The target is a DUF6894 domain-containing protein from the Rhizobium/Agrobacterium group. Its site combines an acidic loop, hydrophobic strand residues and a helical face where aspartates sit among nonpolar side chains.

Target sequence: MTEFYFNIVTAAGTILDDEGTDLRDLDIAQTQAVKDVRALMSDAILGGRDISGRVVEICDSSGEVLRTVPFMDTFTRES

Starting nanobody (VHH): QVQLVESGGGLVQAGGSLRLSCAASGSISDIRNMGWYRQAPGKQRELVAAIGRKKSTIYADSVKGRFTISRGNAKNTVYLQMNSLSVEDTAVYYCAASDGPFLWGLLSRGSAAYWGQGTQVTVSS

A model of the two together, with the target as the first chain:
């Protein structure tokens, strides 16, 4: 188990996760983040907003960024 | 599975106060975040407040300074103290819980894994 912190980088600044979550590994952390990101975008679209330019930074307890998850990478765009 | 049971709703005069409670039971080790949504007639269900296991909180702008979310010592009960109520606060209030990794998940209805049946709050003028 490792404690991960999920910060959201937006155009207006970074929304910090000050709680952290104990998860088995980084792949599980990314899977959970993708689920929540898709839900956030769904709600934003219903309100007429596009937040797909945001990024989740998955960090350790020291603040080191272990992985980034761009909102845009959580869904497939129809070309 | 997790069951959420709300209590404390009712009729109150404008300017008054109510305290809502929500108790979780079942597989509660799966719950990370808890919170309250509300739905007024003809409107979409909206977040009111959320609280994490370490008691970090998020509030909707419309309730900041008037409502306080708190979480019991066992972390399976959440409370909403509602002060200075107005008719715009009239709604069915739903307890929600998330098994997602961060508190931001409860900013979206689709991320809540569990819902209560709701409790009516009616504010009369």
């Amino acid at each position: 188990m490792t404690e991960f912190y999920f910060n959201i980088v937006t155009a207006a600044g970074t929304i910090l996760d000050d709680e952290g979550t104990d998860l088995r590994d980084l792949d599980i952390a990314q899977t959970q983040a993708v689920k929540d990101v898709r839900a956030l975008m769904s709600d934003a679209i219903l309100g007429g907003r596009d937040i797909s330019g945001r990024v989740v930074e998955i960090c350790d307890s020291s603040g080191e960024v272990l992985r980034t998850v761009p909102f845009m990478d959580t869904f497939t765009r129809e070309s | 599975q997790v069951q959420l049971v709300e209590s404390g709703g009712g009729l109150v005069q404008a300017g008054g106060s109510l305290r809502l409670s929500c108790a979780a039971s079942g597989s509660i080790s799966d719950i990370r975040n808890m919170g309250w949504y509300r739905q007024a007639p003809g409107k979409q269900r909206e977040l009111v407040a959320a609280i994490g296991r370490k008691k970090s909180t998020i509030y909707a702008d419309s309730v900041k300074g008037r409502f306080t979310i708190s979480r019991g010592n066992a972390k399976n009960t959440v409370y909403l103290q509602m002060n200075s109520l107005s008719v715009e606060d009239t709604a069915v209030y739903y307890c929600a819980a998330s098994d997602g990794p961060f508190l931001w998940g409860l900013l979206s209805r689709g991320s809540a894994a569990y819902w209560g049946q709701g409790t009516q709050v009616t504010v009369s003028s």

Numbering is sequential along each chain, not by an antibody scheme. The binder's CDR1 and CDR2 meet the target loop around E19, while CDR3 lies over target F6, I8 and T21 and the helical face bearing D36, A39, L40 and D43. All structures and effects on binding here are computer predictions, not measurements.

## Round 1

Binder P101 rests against target F6, T21 and Q32, while G105, also in CDR3, grazes target D36. What do P101A and G105E do?

Predicted affinity is about unchanged, and the start remains the running best. A101 still packs against F6 and Q32, and its backbone hydrogen-bonds to T21 and D36, so the proline ring appears dispensable. E105 brings a like charge near D36, yet the pair shows no net penalty.

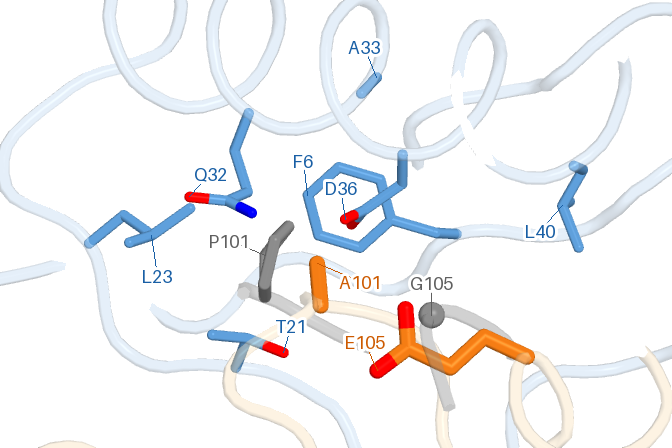
P101A and G105E near target F6, T21, Q32 and D36, with old side chains gray, new ones orange and target residues blue. Throughout, dashed lines are the polar contacts of just the one model drawn; the text follows the consensus of the predictions, so the two can differ.

## Round 2

Binder K54 in CDR2 forms a salt bridge with target E3 and hydrogen-bonds to E19; R109 in CDR3 makes a backbone hydrogen bond to target D43. How do K54T and R109F fare?

The design scores below the running best and is dropped. Its placement on the target is uncertain. Removing positive charges beside an acidic surface may hurt, but neither replacement is tested alone.

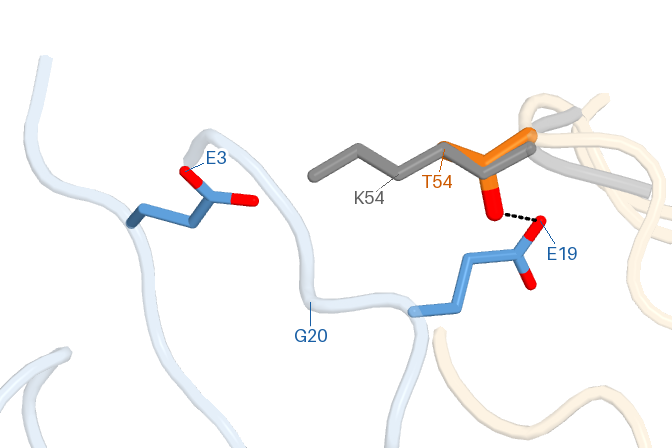
K54T beside target E3, E19 and G20.

## Round 3

Binder R32 in CDR1 pairs with the charge of target E19 and hydrogen-bonds to T21 and the G20 backbone. Binder K54 engages target E3 and E19. What follows from R32H and K54N?

Predicted affinity falls sharply, and the start stays. No reliable pose emerges. Histidine and asparagine are shorter and largely neutral, so they probably cannot sustain the original salt bridges.

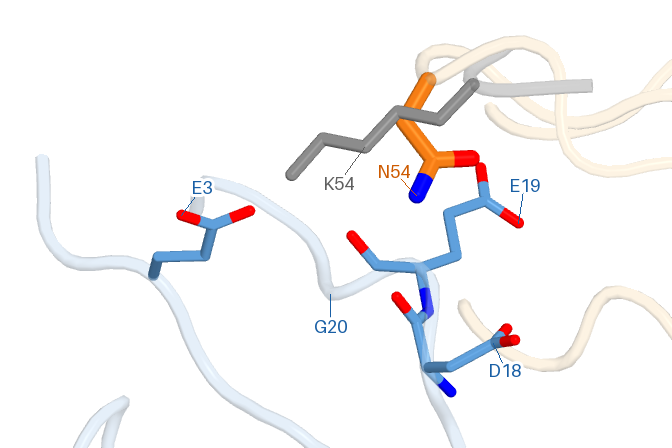
K54N with target E3, D18, E19 and G20.

## Round 4

Binder G52 in CDR2 brushes target E19, as G105 does target D36. What happens when G52I and G105A give these glycines side chains?

The predicted effect is negative, and neither is kept. The pose is too uncertain to read. Since position 105 accepts the larger glutamate in round 1, the likelier problem is isoleucine crowding or straining CDR2.

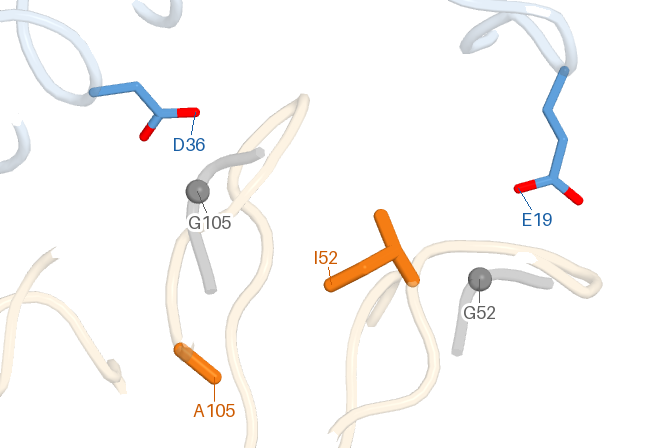
G52I and G105A with target E19 and D36.

## Round 5

In CDR3, binder S108 lies against target A39, L40 and D43, hydrogen-bonding to D43 and the A39 backbone. Binder S111 skims target D36 and A39. How do S108G and S111G compare?

They score level with the running best, which is retained. G108 has only faint contact with D43, and G111 with A39. The serine hydroxyls apparently add little, perhaps because water is an equally good partner for them.

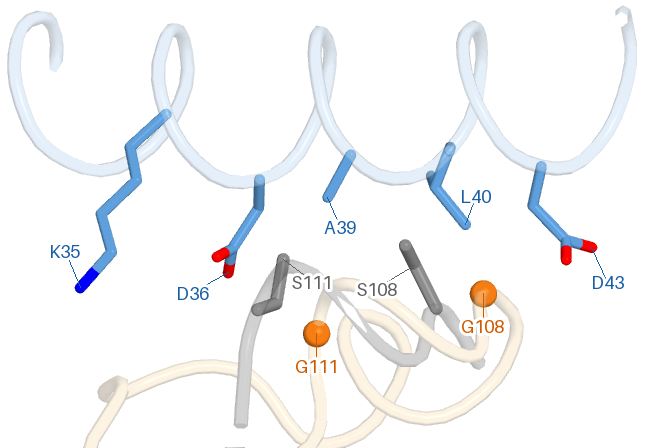
S108G and S111G along target D36, A39, L40 and D43.

## Round 6

Binder S56 in CDR2 hydrogen-bonds to target D18 and E19, while binder S111 sits loosely by target D36 and A39. What is the effect of S56K and S111N?

The pair is predicted to destabilize the complex and is discarded. There is no dependable pose to explain why. Lysine complements the acidic loop in charge, but its long, charged side chain may not settle where serine does; N111 could also contribute.

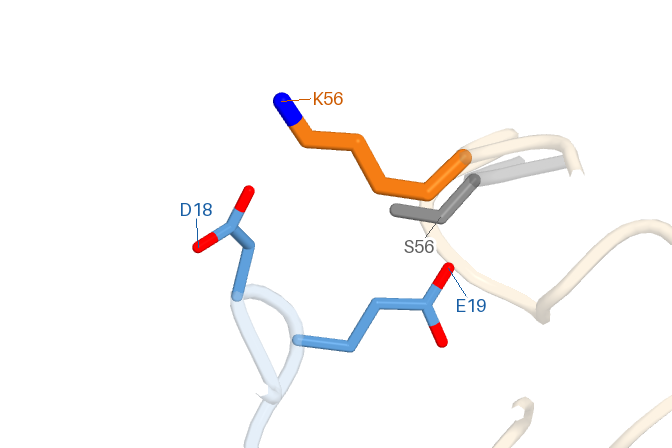
S56K next to target D18 and E19.

## Round 7

Binder R109 reaches target D43 through a backbone hydrogen bond, and S111 only borders target D36 and A39. Where do R109N and S111A leave the design?

The predicted effect is neutral, so the running best stands. N109 scarcely meets D43, and A111 scarcely meets A39. Neither original side chain seems essential in this pose.

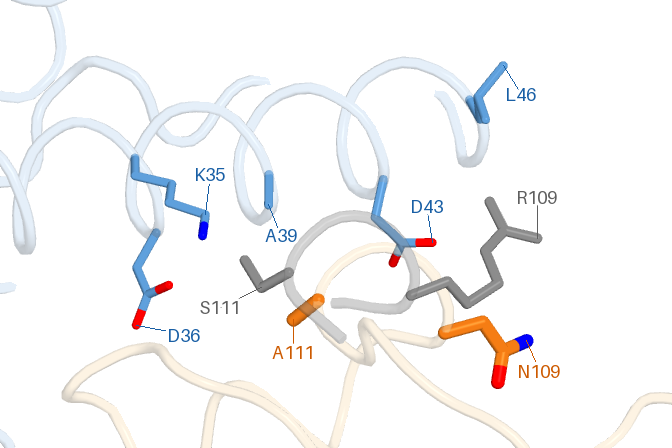
R109N and S111A near target D36, A39 and D43.

## Round 8

Binder S56 hydrogen-bonds to target D18 and E19, and binder S108 to target A39 and D43. What comes of S56E and S108M?

The design scores far below the running best and is set aside, with no trustworthy pose. Glutamate may be repelled by the acidic loop, and methionine may be too bulky against the helix. Their shares cannot be separated.

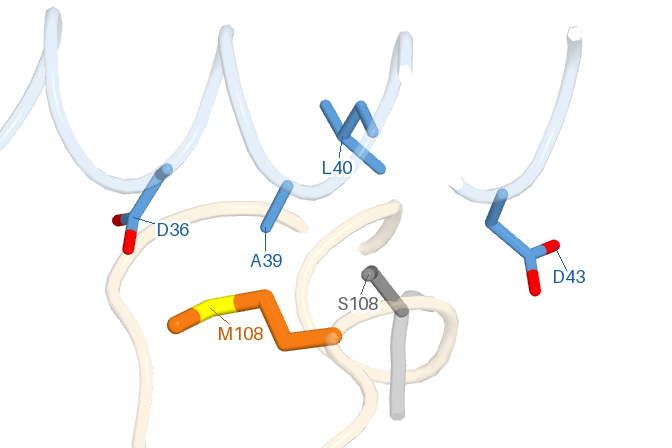
S108M facing target D36, A39, L40 and D43.

## Round 9

Binder P101 contacts target F6, T21 and Q32, and binder L107 leans on target L40. How does CDR3 respond to P101Y and L107Y?

Predicted affinity hardly moves, and the start remains. Y101 packs against target T21, L23 and Q32, while Y107 finds no lasting partner. Binder W104 gains contacts with target F6 and L40, and R32 stops packing on target T21. Gains and losses may cancel.

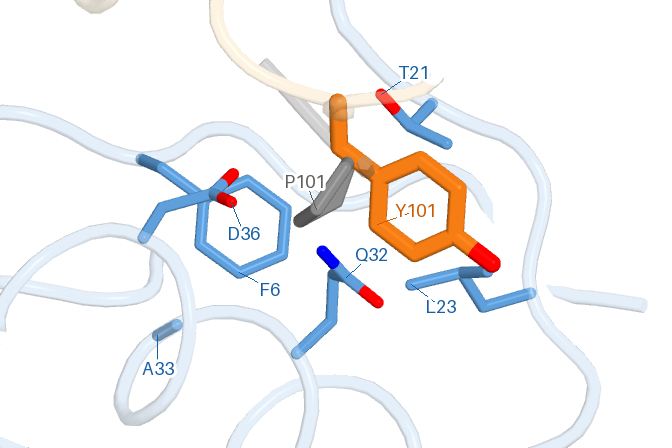
P101Y among target F6, T21, L23 and Q32.

## Round 10

Binder F102 in CDR3 packs against target F6, I8, A33 and D36, and binder G105 just reaches D36. What do F102R and G105R bring?

Predicted affinity rises greatly, making this the new running best. The pose shifts, and both arginines form salt bridges with target D36. R102 still packs against F6 and adds hydrogen bonds to target T21 and Q32. Binder W104 gains a hydrogen bond to the F6 backbone, while K54 leaves target E3 and engages D18.

Arginine probably suits this mixed patch because its hydrocarbon stem can pack while its charged tip finds polar partners. The credit belongs to the pair.

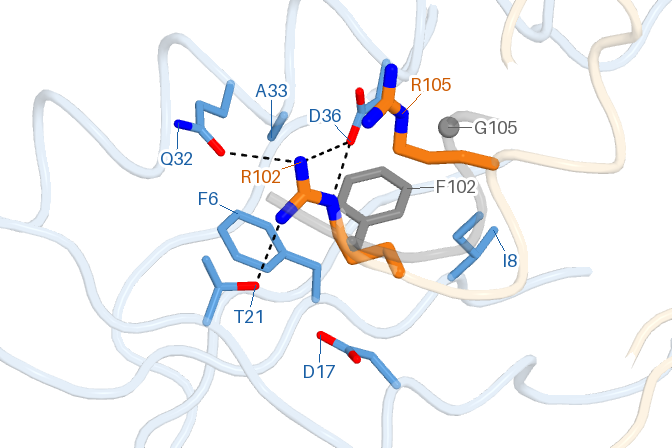
F102R and G105R with target F6, T21, Q32 and D36.

## Round 11

Binder K54 now lies on target D18 and E19, and R102 engages target F6, T21, Q32 and D36. How do K54R and R102L fare?

The predicted effect is strongly negative, and both are rejected. In a shifted pose, L102 packs on F6 and D36 but lacks arginine's salt bridge and its bonds to T21 and Q32. Binder R54 forms salt bridges with target E3 and D22, while R32 loses its bridge to target E19 and W104 leaves target F6. The new charge pairs apparently cannot offset these losses.

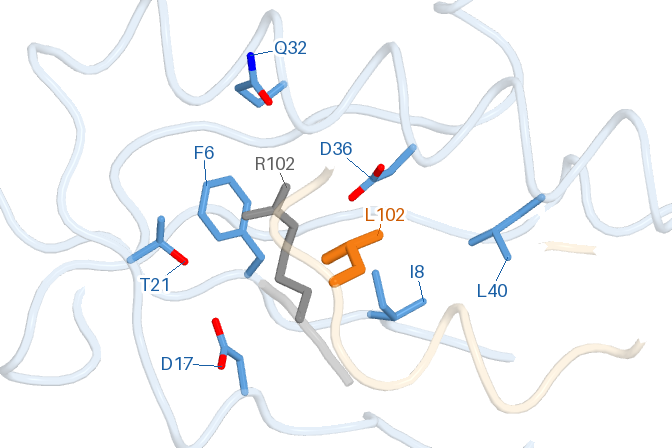
R102L near target F6, T21, Q32 and D36.

## Round 12

Binder R102 and R105 share target D36, with R102 also contacting target F6, T21 and Q32. What happens with R102Y and R105V?

Predicted affinity falls steeply, so the arginines stay. Y102 packs on F6 and D36, and V105 on D36, while binder K54 returns from target D18 to E3. Covering the aspartate without balancing its charge is the likely cost.

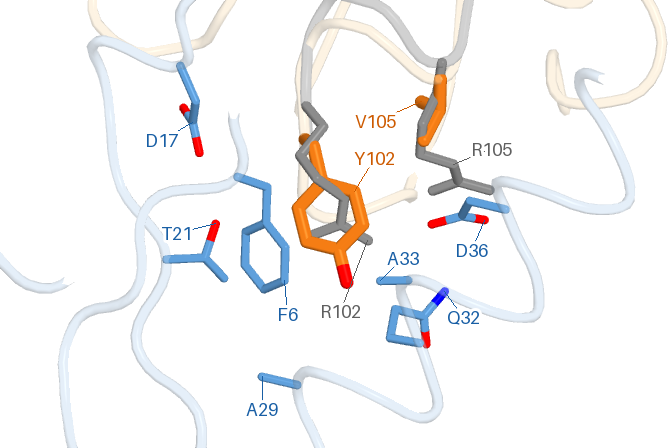
R102Y and R105V around target F6, T21, Q32 and D36.

## Round 13

In CDR2, binder R53 rests on target E19, while K54 packs against target D18 and E19 and hydrogen-bonds to the D18 backbone. What do R53K and K54T do?

The design scores about the same as the running best and is not adopted. K53 only brushes E19, but T54 hydrogen-bonds to D18 and packs on E19. Position 54 therefore seems not to need a charge here. That casts suspicion on R109F in round 2, although the background differs.

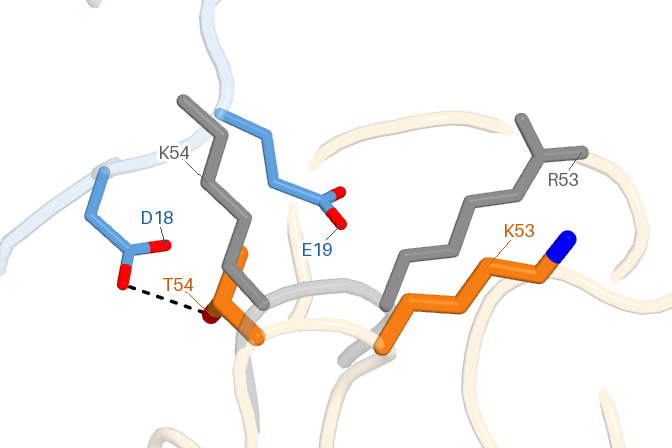
R53K and K54T beside target D18 and E19.

## Round 14

Binder R102 contacts target F6, T21, Q32 and D36, and R109 now has both a salt bridge and a backbone hydrogen bond to target D43. What results from R102G and R109L?

They are predicted to destabilize the complex severely and are not kept. The pose shifts, leaving G102 hardly touching T21 and D36, and binder W104 without its bond to the F6 backbone. L109 keeps the backbone bond but trades the salt bridge for packing. Losing R102 probably matters more, since every design that removes it drops sharply.

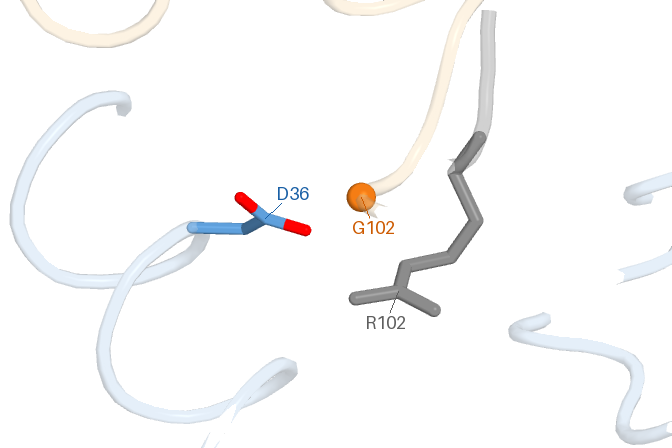
R102G near target D36, with the old binder laid onto the new pose.

## Round 15

Binder S108 hydrogen-bonds to the backbone of target A39 and packs on L40, while G110, also in CDR3, has no consistent target contact. How do S108A and G110S compare?

The design scores above the running best and takes its place. A108 packs against A39 and L40, and S110 lightly touches A39. A methyl group plausibly suits this nonpolar spot better than a hydroxyl, though S110 may also help by limiting loop flexibility.

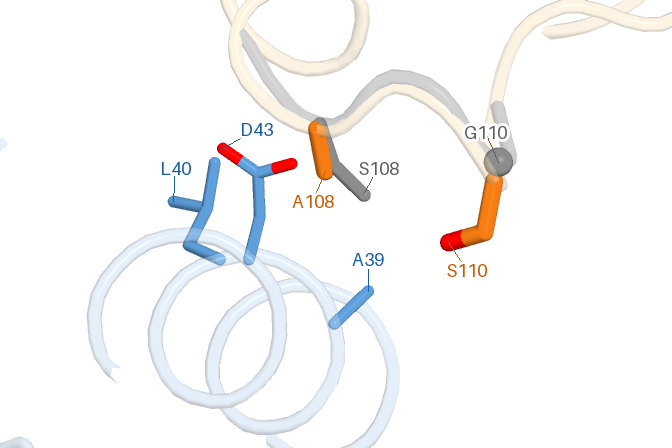
S108A and G110S against target A39, L40 and D43.

## Round 16

Binder S56 hydrogen-bonds to target D18, and L107 now only grazes target I15, L40 and D43. What is the effect of S56L and L107E?

Predicted affinity is essentially unchanged, and the running best holds. L56 packs on target L16 and D18, and E107 forms a salt bridge with the target's R54. These contacts may merely repay the lost hydrogen bond and the cost of drawing charges out of water.

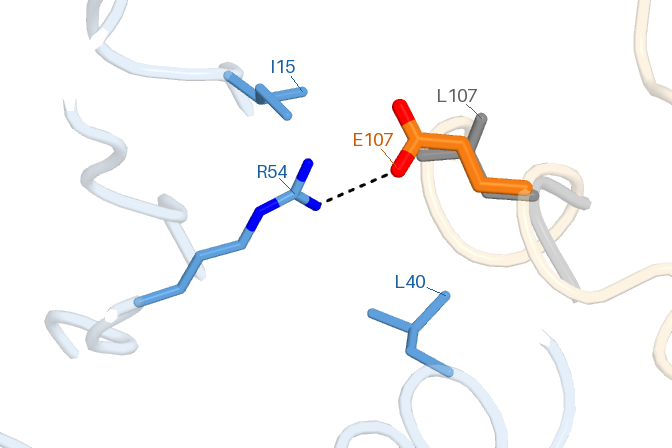
L107E with target I15, L40 and R54.

## What the predictions favor

The overall best is the round 15 design, carrying F102R, G105R, S108A and G110S. It scores far above the start, and its interface is confidently predicted.

Final sequence: QVQLVESGGGLVQAGGSLRLSCAASGSISDIRNMGWYRQAPGKQRELVAAIGRKKSTIYADSVKGRFTISRGNAKNTVYLQMNSLSVEDTAVYYCAASDGPRLWRLLARSSAAYWGQGTQVTVSS

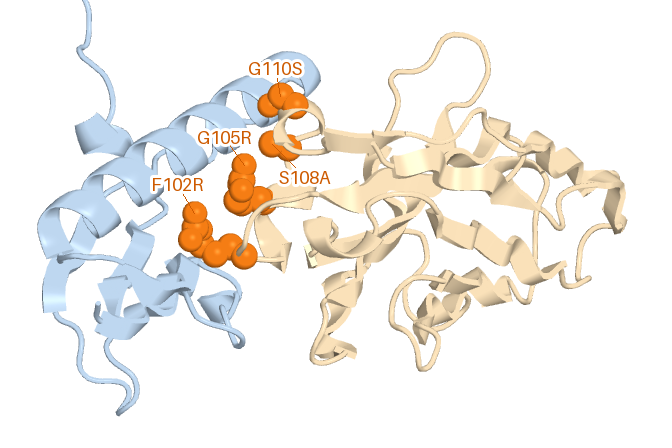
The final complex, with the target pale blue, the binder pale orange and side chains that differ from the start as orange spheres.

Above all, the predictions favor arginines at binder positions 102 and 105, paired with target D36, with R102 also reaching target F6, T21 and Q32. Binder W104, never replaced, supplies broad aromatic packing on target F6, I8, I15 and L40. Alanine at binder position 108, introduced alongside S110, fits against target A39 and L40. Binder R32 and R109 add salt bridges to target E19 and D43, while K54 and S56 hold target D18. Binder positions 53, 54, 101 and 107 tolerate some variety.

The predictions argue against exchanging binder R102 for a hydrophobic, aromatic or minimal residue. More tentatively, because the replacements come in pairs, they disfavor losing R32, adding bulk at binder positions 52 or 108, and placing a charge at 56 or a hydrophobic side chain at 109.